Researcher: The target is a bacterial spermidine N(1)-acetyltransferase: MINLLKKLTIKGKLVTLRPFTMEDLPFIEECLIDPEVNKFTGGTEDDFDKEVVKNWYATRNEQEDRLDLAIIDNRTNNPVGEVVLNLYNEELNSMNFRIMIGPTGRNRGFGTEATELLLHFIFEQTKLAQLTLSVFAFNPRAIHVYEKIGFKLESIDKNELQYEGKWIDSINMVLTKESWLQRMSGSADLL

The starting design is a 64-residue minibinder: GLSREEVKEMTKALRPRRDELKAKVKALEAIDPNGEETKRTREQLSTVNMMLLALRLGGVQNAQ

The two are predicted to dock like this:
Amino acid sequence: MINLLKKLTIKGKLVTLRPFTMEDLPFIEECLIDPEVNKFTGGTEDDFDKEVVKNWYATRNEQEDRLDLAIIDNRTNNPVGEVVLNLYNEELNSMNFRIMIGPTGRNRGFGTEATELLLHFIFEQTKLAQLTLSVFAFNPRAIHVYEKIGFKLESIDKNELQYEGKWIDSINMVLTKESWLQRMSGSADLL
Amino acid sequence: GLSREEVKEMTKALRPRRDELKAKVKALEAIDPNGEETKRTREQLSTVNMMLLALRLGGVQNAQ
């Protein structure tokens, strides 16, 4: 069964995933007012409340039913994003995966590597059967990244967000442990 | 805890309320920025914004 109280550090080539510290808070605050982060999360900078955000992040490392890790750029040692596992579904033995890349980390391969690092941890170190994610339809770059990693379309929530006068669908995708293991077996054969 | 579907449904329901309150605050501030109705409406907007932020921080949508 899943227990995520043991928060870990996962080192990759481009990025390192590590637990949050309160030193990361200024980065989080910059992300929450960033127009692109707001667009792709369906948020607005009006949502921002510094004390609410501080209190939310102060307890992230104490939760057994979720995992929250900062994405750290190995070259600068600065935070550039976050990865999250949340919303455990006991019936399906499934968790939701979420990633946010801030303005300084975009288009540098950080999101892809961070996702792959977390998938290795999840499917090799836990008993989770699958991960799900949601992404708005106007973010085709992220959808393409997830498809390349092996996520497949699960369902579409029509008209979930109104953005600049247009209704935007939310795309739900799923990656099973079995599908991920099959892809890793194929990759290992090639190496 | 909330399901992925419940998070999405609550968020979708609260956004129109937030937009309505924003418009109301803007109109009230133009007429009586220190009035009691303006203050009350700001508090209502603040509450809805805090609910939306909590749903966003605990939510599902990817931003990369």

What does the site look like?

Modeller: The binder has two helices and a tail. Its first helix meets acidic target residues, including D46, D47, E154, D157 and E160. Its second rests on the target's hydrophobic L32, V52 and W56, and its tail lies against the target strands carrying I99 and S134. Every structure and outcome here is computed, with no binding measurements behind it.

Researcher: What does R4H+V60F+A63G do to the binder?

Modeller: The modelled interface deteriorates sharply. Originally, R4 forms a salt bridge with target E154, V60 touches target N96 and S134, and A63 rests against target F40 and M100. The mutant cannot be placed reliably, so its contacts offer no explanation.

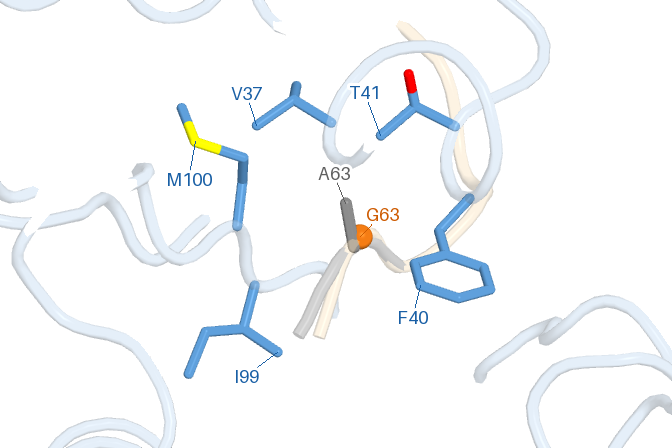
A63G near target F40, I99 and M100, with the old side chain gray, the new one orange and target residues blue. In every panel, a dashed line is a polar contact in that particular model; the text goes by what most predictions agree on, which may be fewer bonds.

Researcher: And K8R+L57V?

Modeller: That is a predicted loss. In the first helix, R8 keeps the salt bridge to target D157 but lacks the lysine's hydrogen bonds to target S134, S170 and N172. In the second, V57 gives up the leucine's packing against target L32, W56 and Y57. Charge or hydrophobicity alone seems insufficient without the matching shape.

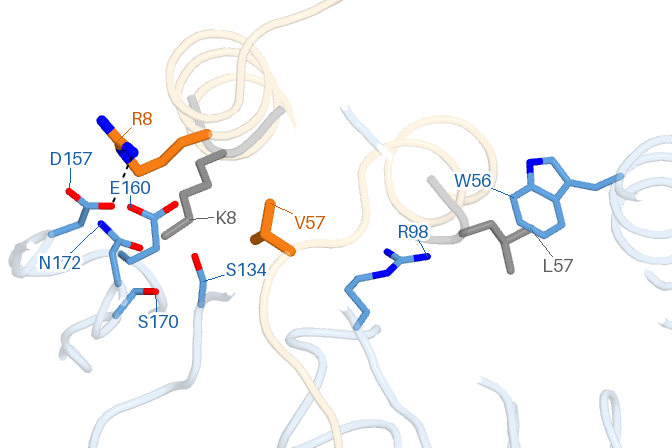
K8R and L57V with target W56, R98, S134 and D157.

Researcher: How does N49Q+A54I+Q61E fare?

Modeller: The modelled interface improves, and this becomes the current lead. Both second-helix positions previously only grazed the target. Now Q49 hydrogen-bonds to target D47 and the D46 backbone, while I54 packs against target V52 and W56. In the tail, E61 keeps its bond to target S170, loses the one to E160, and switches from the F136 backbone to that of V135. Longer side chains plausibly fill gaps, though no mutation is isolated.

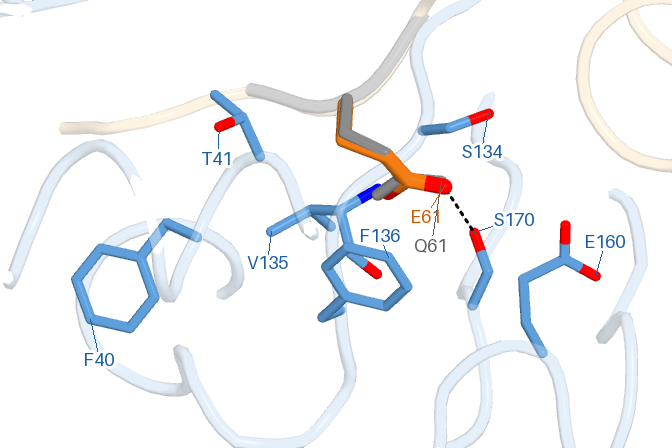
Q61E among target T41, V135, F136 and S170.

Researcher: What about R4L+K12H+Q64V?

Modeller: It is inferior to the current lead by the score. L4 trades the target E154 salt bridge for contact with L87, and H12 loses a hydrogen bond to the target N159 backbone. At the tail's tip, V64 still touches target I99 but cannot hydrogen-bond to Y146. These missing polar contacts may add up.

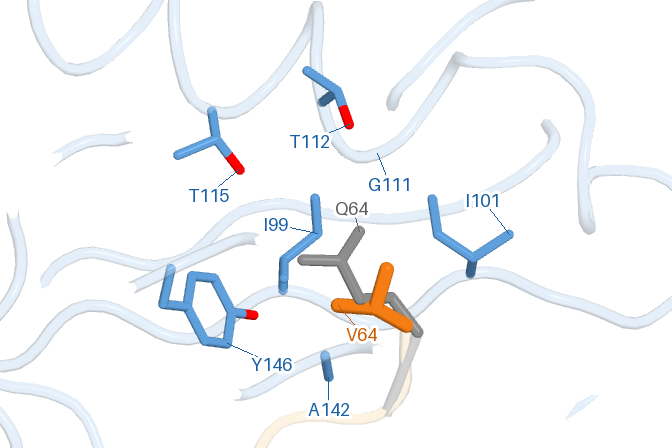
Q64V near target I99, I101 and Y146.

Researcher: Next, R15D+R18M in the first helix.

Modeller: A large predicted loss follows. R15 hydrogen-bonds to the backbone of target G42 and E160, whereas D15 finds no lasting partner. M18 cannot replace the arginine's salt bridge to target D47. Aspartate is short and donates no side-chain hydrogen bond, which probably suits position 15 poorly.

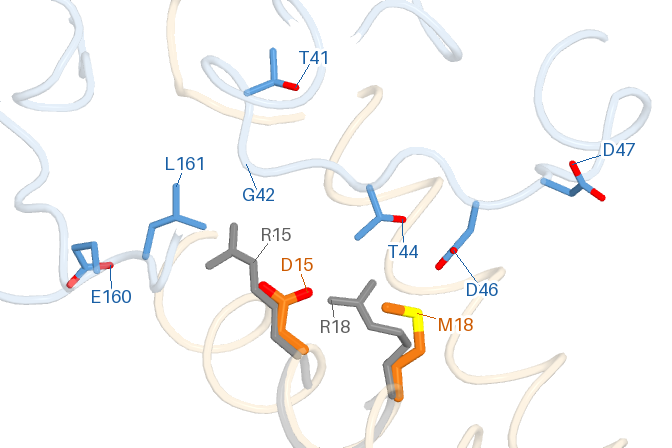
R15D and R18M with target G42, D47 and E160.

Researcher: And R4Q+R18E?

Modeller: The modelled interface deteriorates. Q4 hydrogen-bonds to target S134, but the salt bridges to target E154 and D47 both go, and E18 sits near the target's similarly charged E45. Binder Q49 also loses its hydrogen bonds. The cost cannot be pinned on either mutation.

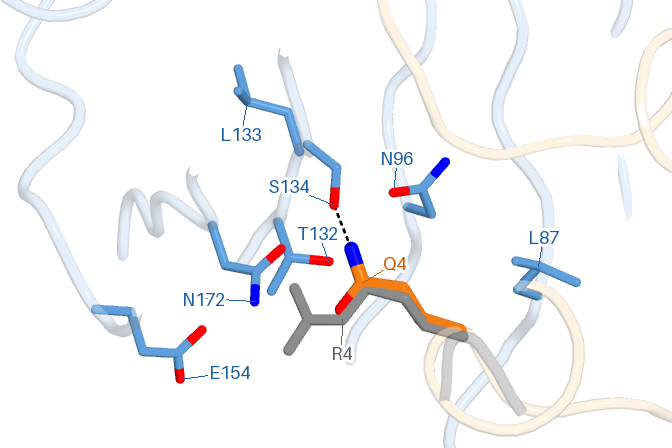
R4Q near target S134, E154 and N172.

Researcher: What happens with E61L+N62K in the tail?

Modeller: By the score, it is far inferior. N62 hydrogen-bonds to target Y146 and the backbone of F97, I99 and S134, but K62 merely brushes the site. L61 loses the glutamate's bonds to target V135 and S170. A compact amide both donates and accepts hydrogen bonds, which may be what the space between these strands requires.

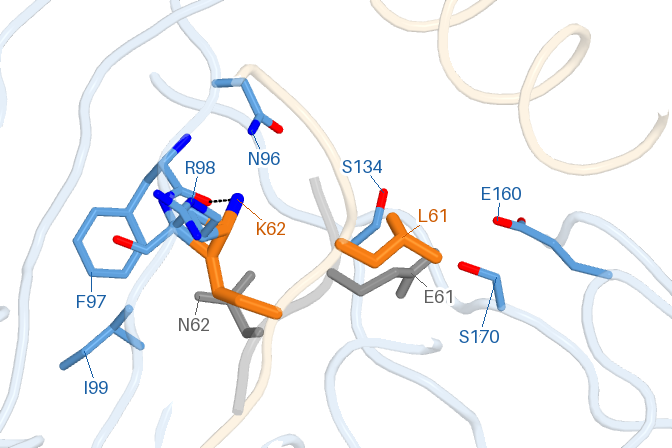
N62K and E61L with target F97, I99, S134 and S170.

Researcher: How about R4K+R15H?

Modeller: The prediction is essentially unchanged, and the current lead stays. K4 exchanges the target E154 salt bridge for hydrogen bonds to N96, T132 and S134. H15 retains the bond to the target G42 backbone, while binder R18 moves from target D47 to E45 and D46. Alternative polar contacts apparently compensate.

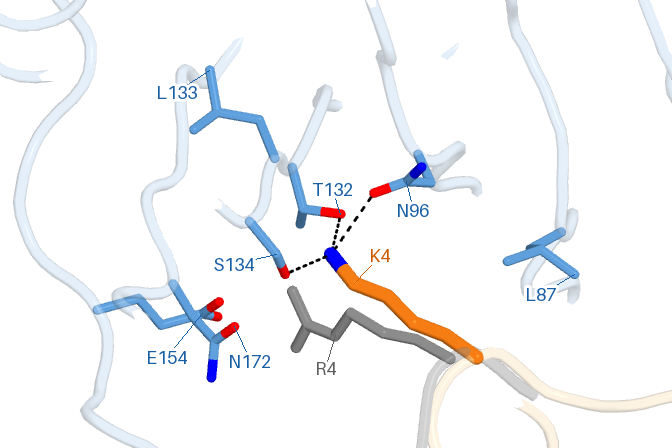
R4K with target N96, T132, S134 and E154.

Researcher: And V60L+A63W+Q64E?

Modeller: The modelled interface deteriorates greatly. L60 leaves target N96 and S134 for L87. W63 reaches target R106 but loses M100, and E64 abandons target I99 and Y146 for G111, T112 and A142. The added bulk may be pushing the tail out of position.

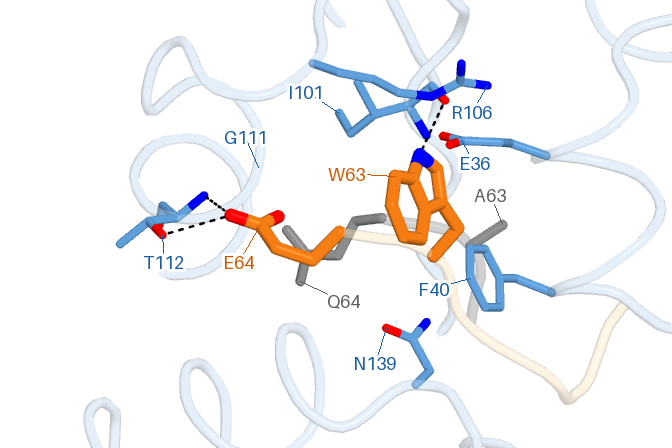
Q64E and A63W near target F40, R106, G111 and T112.

Researcher: What does G59W+N62M give?

Modeller: It gives a large predicted loss. W59, just after the second helix, touches target L87 but loses the glycine's backbone bond to N86. M62 retains packing against target I99 without the asparagine's hydrogen bonds. That again suggests position 62 needs its amide, although replacing a flexible glycine could also matter.

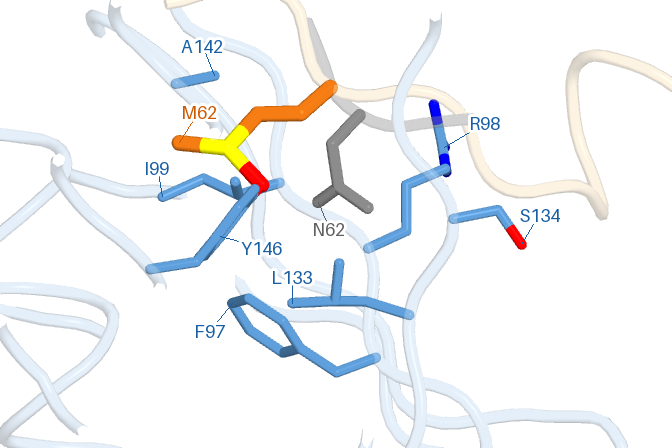
N62M among target F97, I99, S134 and Y146.

Researcher: Next is R4M+L52I+A63I.

Modeller: This mutant is much inferior by the score. M4 swaps the target E154 salt bridge for packing against L87 and N96. In the second helix, I52 hardly reaches target D47, just like the leucine. I63 loses the alanine's backbone bonds to target I99 and I101, perhaps because a branched side chain prevents close approach.

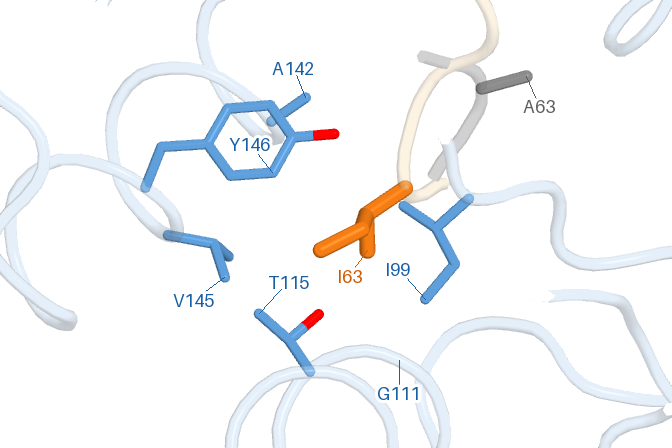
A63I near target I99, V145 and Y146, with the old binder superimposed on the new pose.

Researcher: And R15E+E61I+A63I?

Modeller: The predicted loss is severe. E15 only skims target G42, losing the arginine's hydrogen bonds. I61 keeps just its packing against target T41, and I63 again lacks the backbone pairing. Both the first helix and the tail appear to loosen.

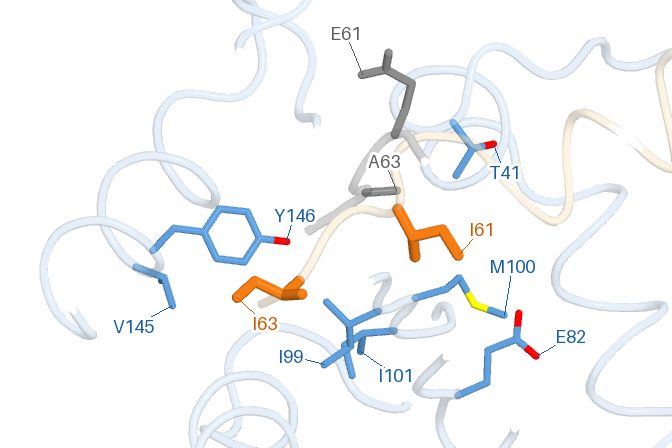
E61I and A63I near target T41, I99 and I101, with the old binder overlaid on the new pose.

Researcher: What about R15H+R18D+I54L?

Modeller: It comes out about level, so the current lead is kept. H15 still bonds to the target G42 backbone, and L54 preserves packing against target V52 and W56. D18 loses the target D47 salt bridge and approaches the negative D46, which suggests that bridge is dispensable, at least in this combination.

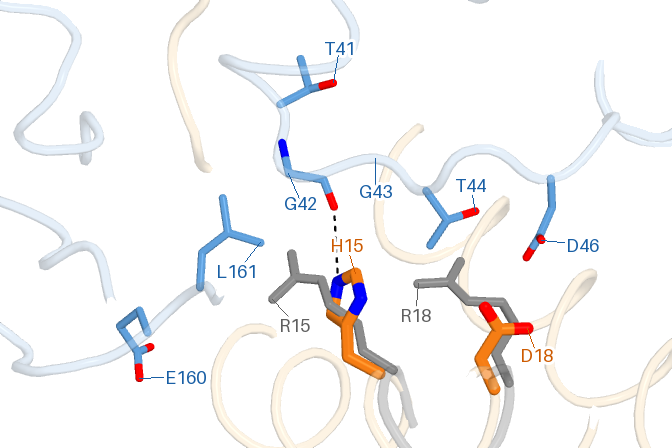
R15H and R18D with target G42, D46 and E160.

Researcher: How does L52A+L57F do?

Modeller: The modelled interface deteriorates markedly. A52 gives up a marginal contact with target D47, while F57 keeps the leucine's contacts and adds target Y57. That hardly explains the result. Binder L53 and I54 lose some packing, however, so the ring may displace the helix.

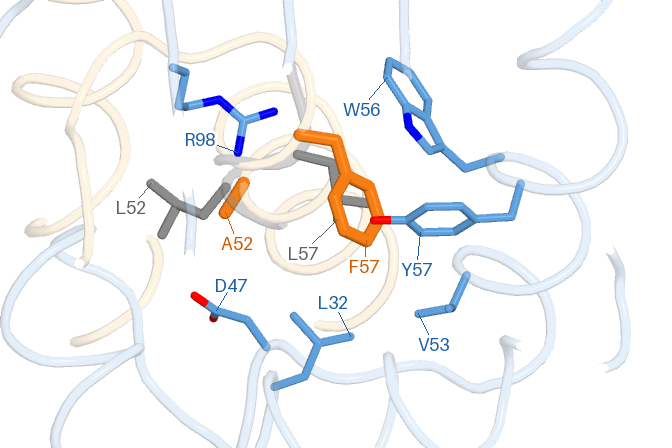
L57F and L52A with target L32, D47, W56 and Y57.

Researcher: And L53F+A63S?

Modeller: The prediction is a loss. In the second helix, F53 adds target L32 and D47 to the leucine's partners, but binder L57 loses target V53. S63 keeps its backbone bonds and loses contact with target F40. The cause is unclear, but broader contact does not guarantee a superior interface.

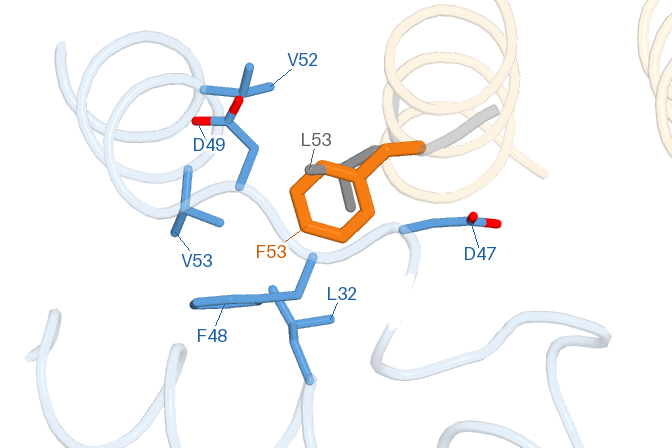
L53F among target L32, F48, V52 and V53.

Researcher: What comes of R4N+K22D+E61A?

Modeller: It is far inferior by the score. N4 bonds to target T132 instead of E154, and D22 loses the first helix's salt bridge to target D46. A61 still touches target T41 and F136 but lacks the bonds to V135 and S170. Like leucine and isoleucine, alanine probably misses the polar partners there.

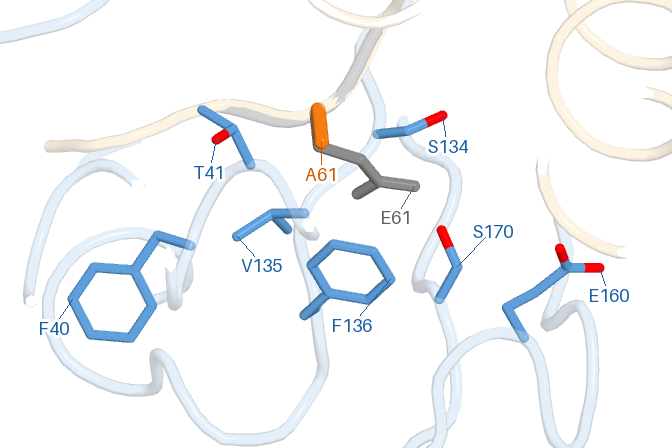
E61A near target T41, F136 and S170.

Researcher: And G58E+Q64N?

Modeller: This is a predicted gain, and it becomes the current lead. At the second helix's end, glycine offers only a backbone bond to target N86. E58 keeps it and adds a salt bridge to target R66, a side-chain bond to N86 and packing against L87. N64 retains target I99 and Y146 but loses I101 and N139. The glutamate looks the likelier contributor, though it is never tested alone.

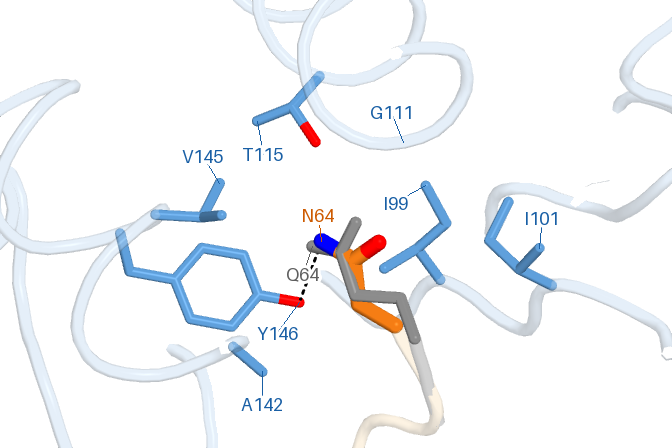
Q64N near target I99, I101 and Y146.

Researcher: Which design is best overall?

Modeller: That one, carrying N49Q+A54I+G58E+Q61E+Q64N. It is far superior to the start by the score, and its interface is confidently predicted: GLSREEVKEMTKALRPRRDELKAKVKALEAIDPNGEETKRTREQLSTVQMMLLILRLEGVENAN

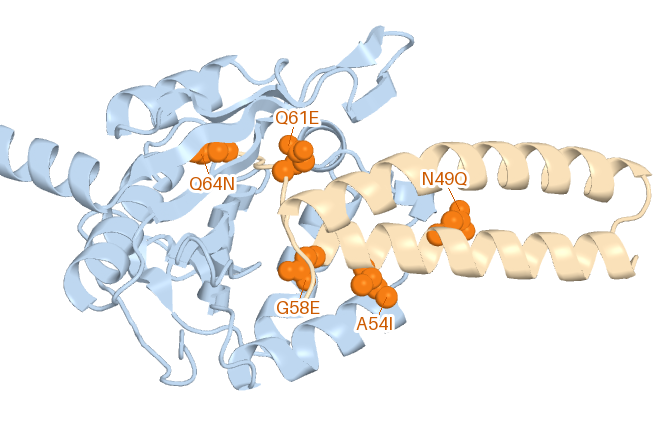
The final complex, with the target pale blue, the binder pale orange and side chains that differ from the start as orange spheres.

Researcher: So what does this target want from a binder?

Modeller: The predictions favor a close-fitting tail: flexible G59, polar E61 near target S170, N62 bonding between the target strands, small A63 pairing with the backbone of target I99 and I101, and an amide at 64 for target Y146.

In the second helix, they favor aliphatic residues at 53, 54 and 57 against the target's hydrophobic patch, flanked by Q49 for target D46 and D47, and E58 for target R66. In the first, they favor lysines at 8, 12 and 22, a basic residue at 4, and a hydrogen-bond donor at 15. Position 18 seems more forgiving.

They disfavor acids at 15, nonpolar residues at 61, replacing N62, bulk at 63, and aromatic rings at 53 or 57. Because every mutant combines mutations, these preferences for individual positions remain inferences.